How can a small helical protein grip a surface made mostly of loops, where greasy side chains lie among acidic ones? Burying the greasy groups is favorable, but any polar group stripped of water needs a new partner. This site on thioredoxin-dependent peroxiredoxin poses that problem to a 67-residue minibinder. All structures and binding outcomes here are computer predictions, not measurements.

Target sequence: MIASGSQAPSFSLPGTDGNSIGRYDLSEYTEKGTVVLLFYPFDFSPVCTAELCGFRDSEWLTFTPDLDVFGVSTDSAFAHRTFIQQNDLPFPLLSDRDGRVSEQYGVLYEELEGHPNVSKRAVFVIDDDRTVQYAWEADEYTIDPDIDEVHRAVEELASVEV

Starting binder: SIKEYEEEIAFLLALMETYYSQLRKVFAEDGDSPAGKARMKEIRRMGVATKHRLREVKAMKKAAEAQ

Folding the sequences together gives this model.
Amino acid sequence: MIASGSQAPSFSLPGTDGNSIGRYDLSEYTEKGTVVLLFYPFDFSPVCTAELCGFRDSEWLTFTPDLDVFGVSTDSAFAHRTFIQQNDLPFPLLSDRDGRVSEQYGVLYEELEGHPNVSKRAVFVIDDDRTVQYAWEADEYTIDPDIDEVHRAVEELASVEV
Amino acid sequence: SIKEYEEEIAFLLALMETYYSQLRKVFAEDGDSPAGKARMKEIRRMGVATKHRLREVKAMKKAAEAQ
């Protein structure tokens, strides 16, 4: 896993907000504010559903003006669209089909549960200089992130920017 | 004009705070009912749309400042 203080690798990935499929470039969003990346193994799995719905239900993600949140897995953008729609997720999901972005962040399983190229469960908070300010990786793929810890990391960036 | 963009940005920020306050009130008063959940979903959608517009206006202001 890349460390806090590192420059976040840039990327351009297909993804969806639940309506249309398009492309998402990290640098376009970091130029304008803070980015949170939520890497996770599988759309529709109970643990991944609970994680993403937990971030949805925390409410602060949607209502922090200079914050963009993206989920990242190796599922297709078509699977992502349905996953967003079924769970009313208020943030886009990005498709890292070949696992290259997950590998650049140091959060790739080469194989998990018989599936090749699976993203690990991880969270990165990236500031407007594309510097990683918070990095967390689960010890096991079934362990969810601490949402309050992520929220505090985002808040620290907002108070420095004021 | 840059001033008009700044005014719209201030309006959109205030609108986001209003939506967040409304969502918290619905959660506290009616968060477990189907009607409350539907209302929170709608407020969340409005928040997402407002954030999208805010980003657009900020990009327009930045472009105007570069001229």

Each step makes one swap in the template, meaning the best binder so far, and is judged against it.

## Step 1: G47R

Is the G47R variant predicted to bind more strongly? No, it appears to bind far more weakly. G47, on the binder's second helix, only grazes target T62 and F63. With arginine, the model finds no reliable placement for the binder. Glycine has no side chain, so the likely trouble is lack of room.

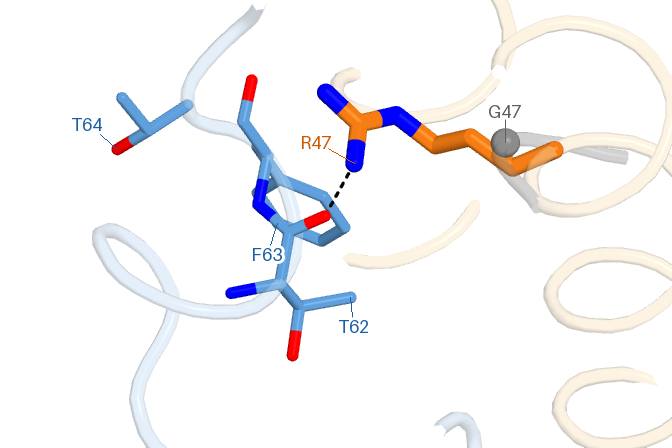
G47R beside target T62, F63 and T64, with the old residue gray, the new one orange and the target's residues blue. Only one of the repeated predictions is pictured each time, with dashes for its possible hydrogen bonds; the text follows the consensus of the predictions, so the two can differ.

## Step 2: R44T

Would the binder bind better or worse after R44T? Worse, the prediction says. Binder R44 rests against target R56, T62 and P90, despite sharing R56's positive charge. Threonine removes that repulsion but leaves the docking uncertain, suggesting that arginine's reach outweighs its cost.

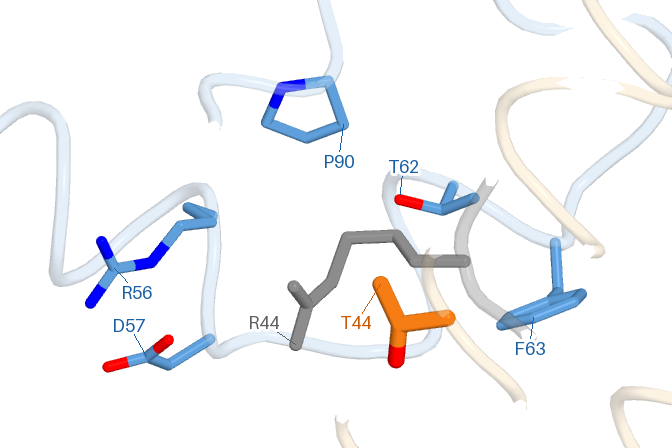
R44T among target R56, D57, T62, F63 and P90.

## Step 3: A63E

Is A63E likely to gain or lose affinity? Likely neither; predicted affinity holds. Neither alanine nor glutamate makes lasting contact with the target from this spot near the binder's end, so the new charge has no evident partner.

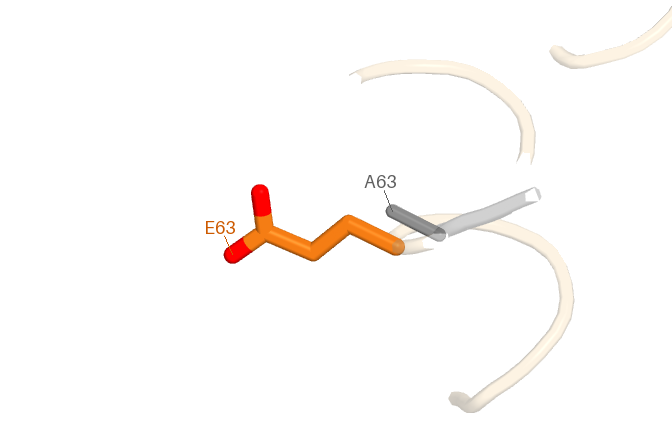
A63E, with no target residue near enough to draw.

## Step 4: Y19F

Does binding get worse or better with Y19F? Most likely neither, by the model's estimate. On the binder's first helix, either ring leans on target F63, so the tyrosine hydroxyl seems dispensable. The template keeps Y19.

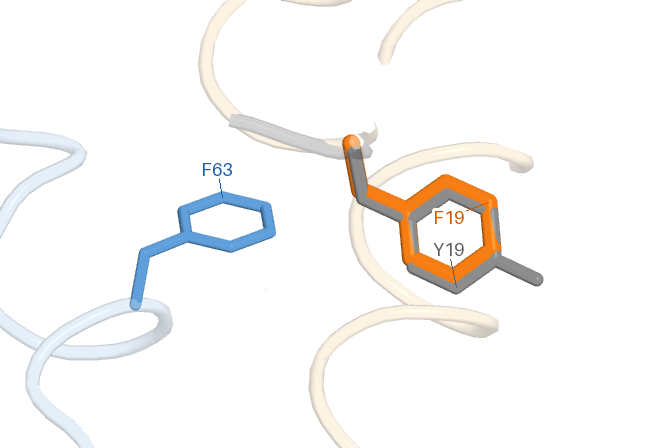
Y19F next to target F63.

## Step 5: R44F

Is R44F predicted to strengthen binding? No, it appears to weaken it. Arginine's contacts with target R56, T62 and P90 give way to an unsettled complex. Bulk alone seems insufficient, perhaps because a rigid ring cannot follow the path of a flexible, polar-tipped chain.

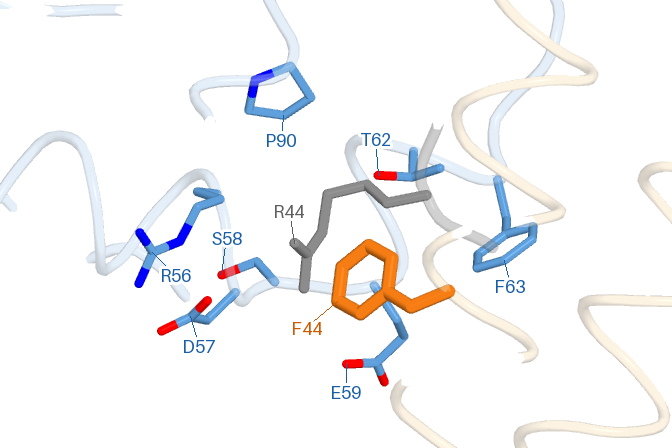
R44F amid target residues including R56, E59, T62 and P90.

## Step 6: R44N

Would R44N make for better or worse binding? Worse, as modelled. Asparagine is polar but probably too short to span target R56, T62 and P90 as arginine does, and no convincing bound arrangement emerges. The starting binder remains the template.

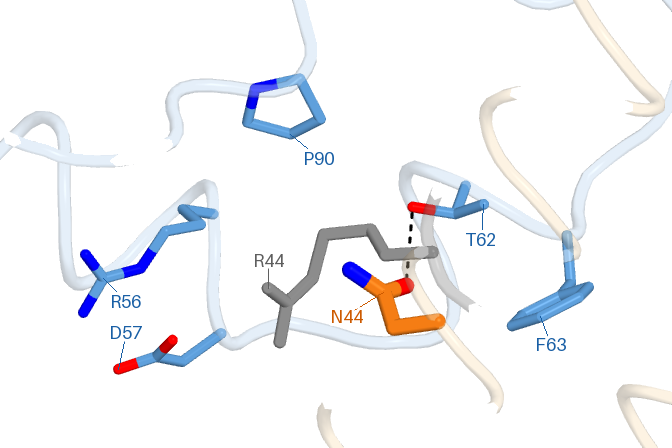
R44N near target R56, D57, T62, F63 and P90.

## Step 7: L23Y

Should we expect L23Y to gain or lose affinity? It is predicted to gain. Like leucine, tyrosine lies against target E59 and F63 from the first helix, and binder I43 now meets F63 too. The larger ring may help enclose that phenylalanine while offering a hydroxyl to the polar surroundings. L23Y joins the template.

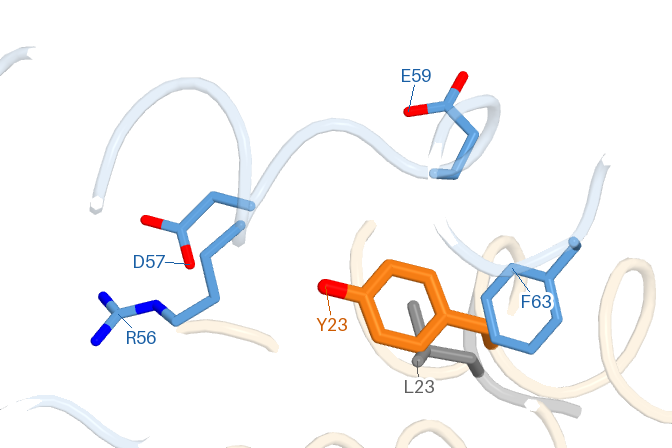
L23Y with target R56, D57, E59 and F63.

## Step 8: R55H

Does R55H make binding worse or better? Most likely neither, in the prediction. Binder R55 hydrogen-bonds to the backbone of target K32 and D66 and forms a salt bridge with D68. Histidine merely brushes target K32, P65 and D68. The contacts do not explain why this loss costs so little. R55 stays.

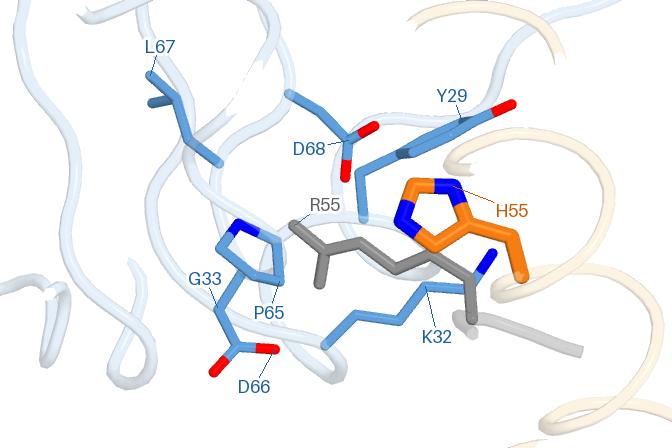
R55H facing target residues including K32, P65, D66 and D68.

## Step 9: G47D

Is G47D predicted to tighten binding? No, binding appears much weaker. Glycine's light touch on target T62 and F63 is replaced by an unresolved interface. Since side chains of both charges fare badly here, crowding is a likelier cause than the sign of the charge.

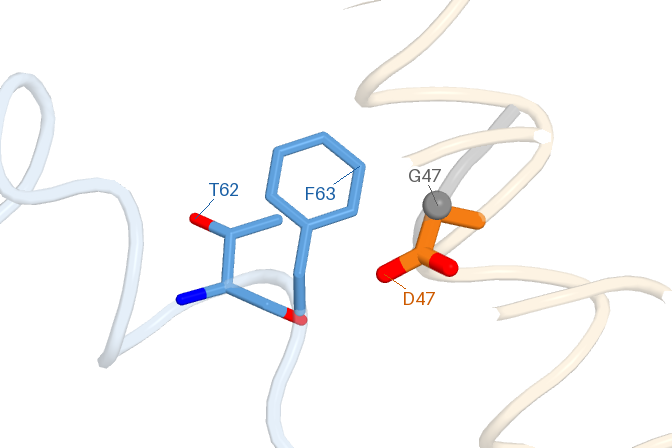
G47D beside target T62 and F63.

## Step 10: R44I

Would the binder hold better or worse after R44I? Worse, the model suggests. Isoleucine trades arginine's contact with target R56 for one with E59. Binder K41 also leaves target D88, binder I43 leaves target F63, and binder K51 loses its hydrogen bond to the backbone of target T62. The branched replacement may shift how the whole helix sits.

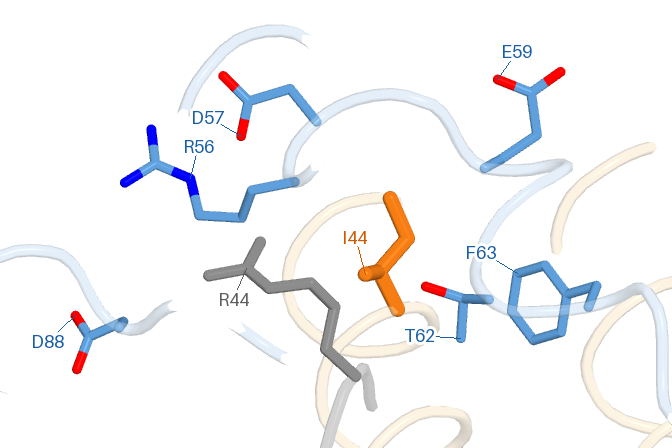
R44I with target residues including R56, E59, F63 and D88.

## Step 11: Y20F

Is Y20F likely to raise or lower affinity? Probably neither; computed affinity is similar. Both rings sit against target E59 and F63, so the hydroxyl apparently adds little. Elsewhere, binder R55 leaves target D66 and nears the positive target K32. The swap is set aside.

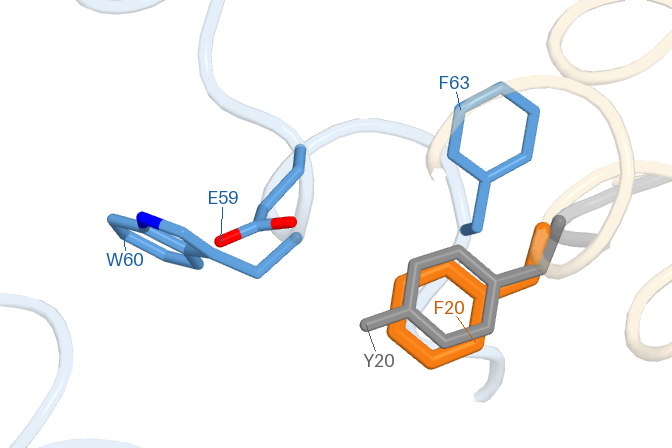
Y20F against target E59, W60 and F63.

## Step 12: K51Y

Does binding improve or worsen with K51Y? It is predicted to worsen greatly. Binder K51 hydrogen-bonds to the backbone of target L61, T62, T64 and L67, whereas the tyrosine variant has no dependable docking. Lysine's compact, charged tip suits a loop's inward-facing carbonyl oxygens, and a bulky ring with one hydroxyl presumably cannot substitute.

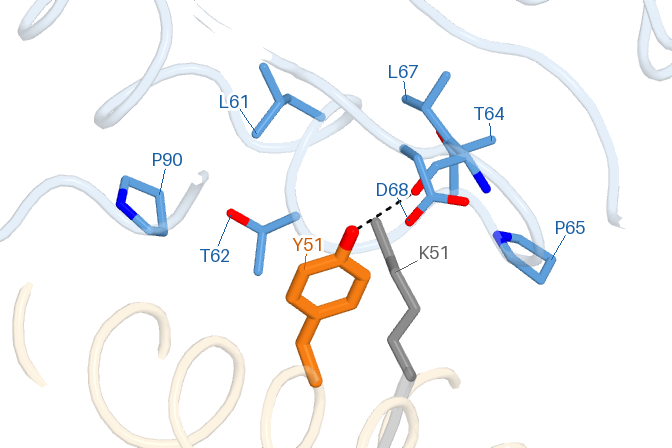
K51Y among target residues including L61, T62, T64 and L67.

## Step 13: L13M

Is L13M predicted to bind more strongly? No, it appears comparable. Leucine and methionine both offer nonpolar surface to target P65. Binder R44 picks up target T62 and binder K62 pairs with target E31, while binder R55 slips off target D66, all without clear net effect. L13 stays.

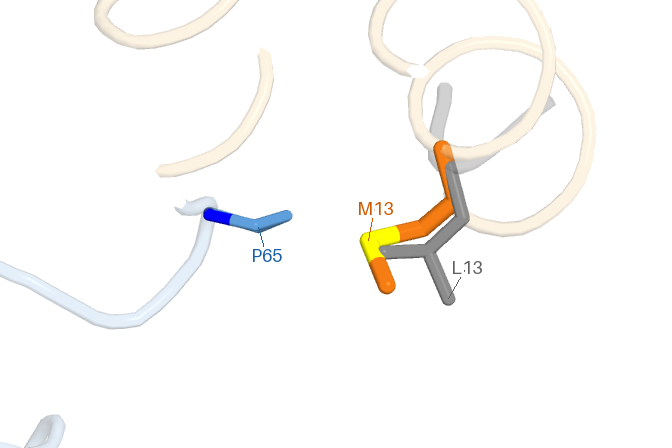
L13M next to target P65.

## Step 14: Y19F

Would Y19F bind better or worse now that the template carries L23Y? Neither; it is again expected to be similar. The ring still meets target F63, which seems to be its job. Binder R44 gains target T62, binder R55 loses target D66, and the template is unchanged.

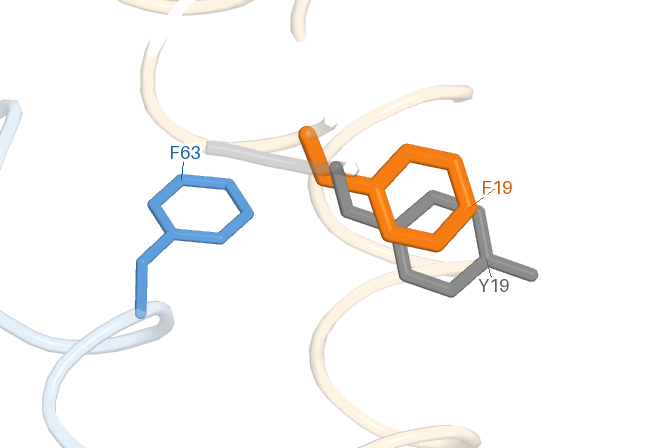
Y19F alongside target F63.

## Step 15: K41R

Will K41R likely gain or lose affinity? Likely neither; modelled affinity holds. Either positive side chain reaches the acidic target D88. Binder R45 adds a salt bridge to that aspartate, and binder R55 a hydrogen bond to the backbone of target L67. Such bonds may only repay the cost of displacing water. K41 stays.

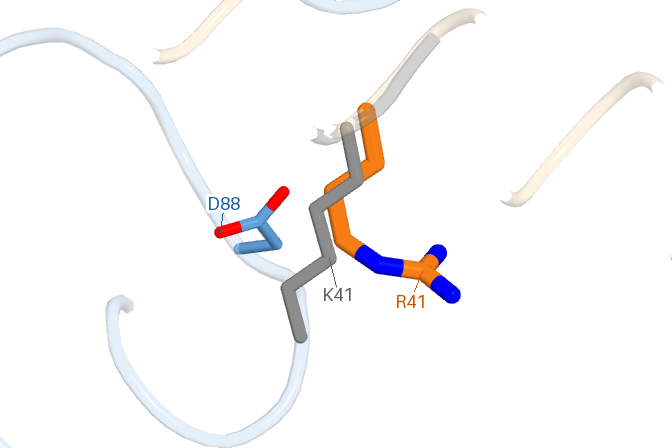
K41R near target D88.

## Step 16: I43L

Does binding get worse or better with I43L? Better, according to the prediction. Isoleucine presses on target F63, yet leucine only skims it, and binder R55 loses its packing against target D66. These contacts do not explain the gain. Leucine generally suits helices better, so it may steady the binder itself. I43L enters the template.

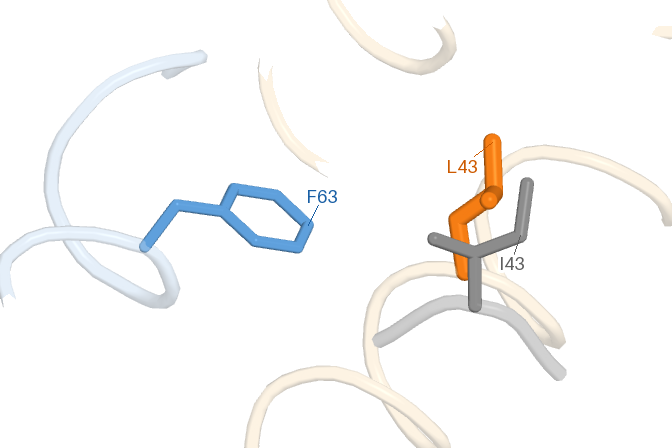
I43L beside target F63.

## Step 17: R24E

Is R24E predicted to grip more tightly? No, it looks comparable. Binder R24 lies against target E59, and glutamate puts a second negative charge there. Water may screen the repulsion enough to make it unimportant. The template retains R24.

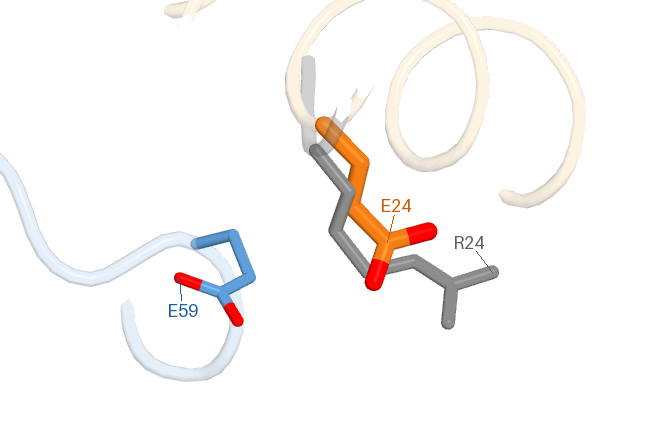
R24E opposite target E59.

## Step 18: Y20R

Would the binder bind better or worse after Y20R? Far better, as computed. Tyrosine simply rests on target E59 and F63. Arginine forms a salt bridge with E59, hydrogen-bonds to its backbone and lies against target W60 and F63. Its flat, positive tip plausibly serves acid and aromatic rings together, as neither tyrosine nor phenylalanine can. Y20R is kept.

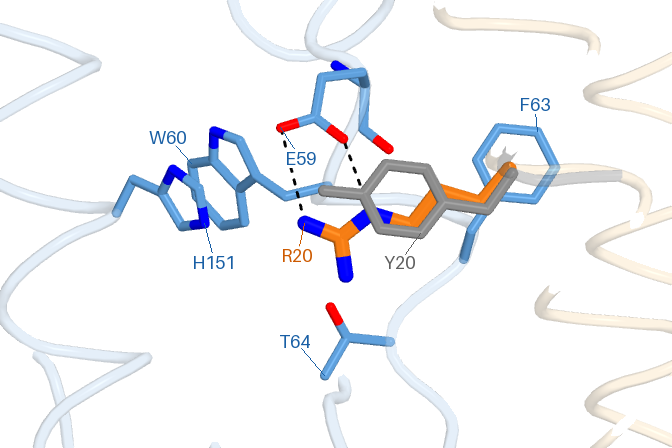
Y20R with target E59, W60, F63, T64 and H151.

## What does this target want?

The best design carries Y20R+L23Y+I43L and is predicted to bind far better than the start, with a confidently modelled interface.

Final binder: SIKEYEEEIAFLLALMETYRSQYRKVFAEDGDSPAGKARMKELRRMGVATKHRLREVKAMKKAAEAQ

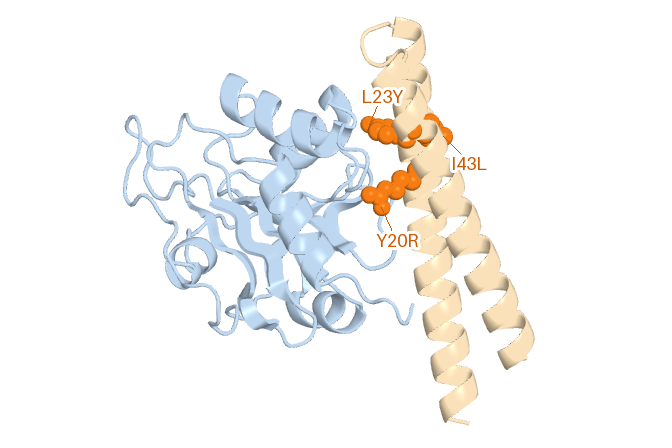
The whole final complex, with the target pale blue, the binder pale orange and the changed side chains as orange spheres.

On the binder's first helix, the predictions favor surrounding target F63 while satisfying its polar neighbors. That means arginine at 20 for target E59, and tyrosine at 23, which in the final complex also hydrogen-bonds to the backbone of target D57. Binder M16 and either tested ring at 19 add cover for F63, while leucine or methionine at 13 serves target P65.

On the second helix, they favor glycine at 47, lysine at 51 for the target loop's backbone, and leucine at 43. They also favor arginine at 44, which ends up salt-bridged to target D57. Binder K41, R55 and K58 pair with target D88, D68 and D66 respectively, although the swaps at 41 and 55 matter little and 58 is untested.

The predictions argue against crowding binder position 47, putting a ring at 51, or replacing R44 with something shorter or stiffer merely because a like charge lies nearby.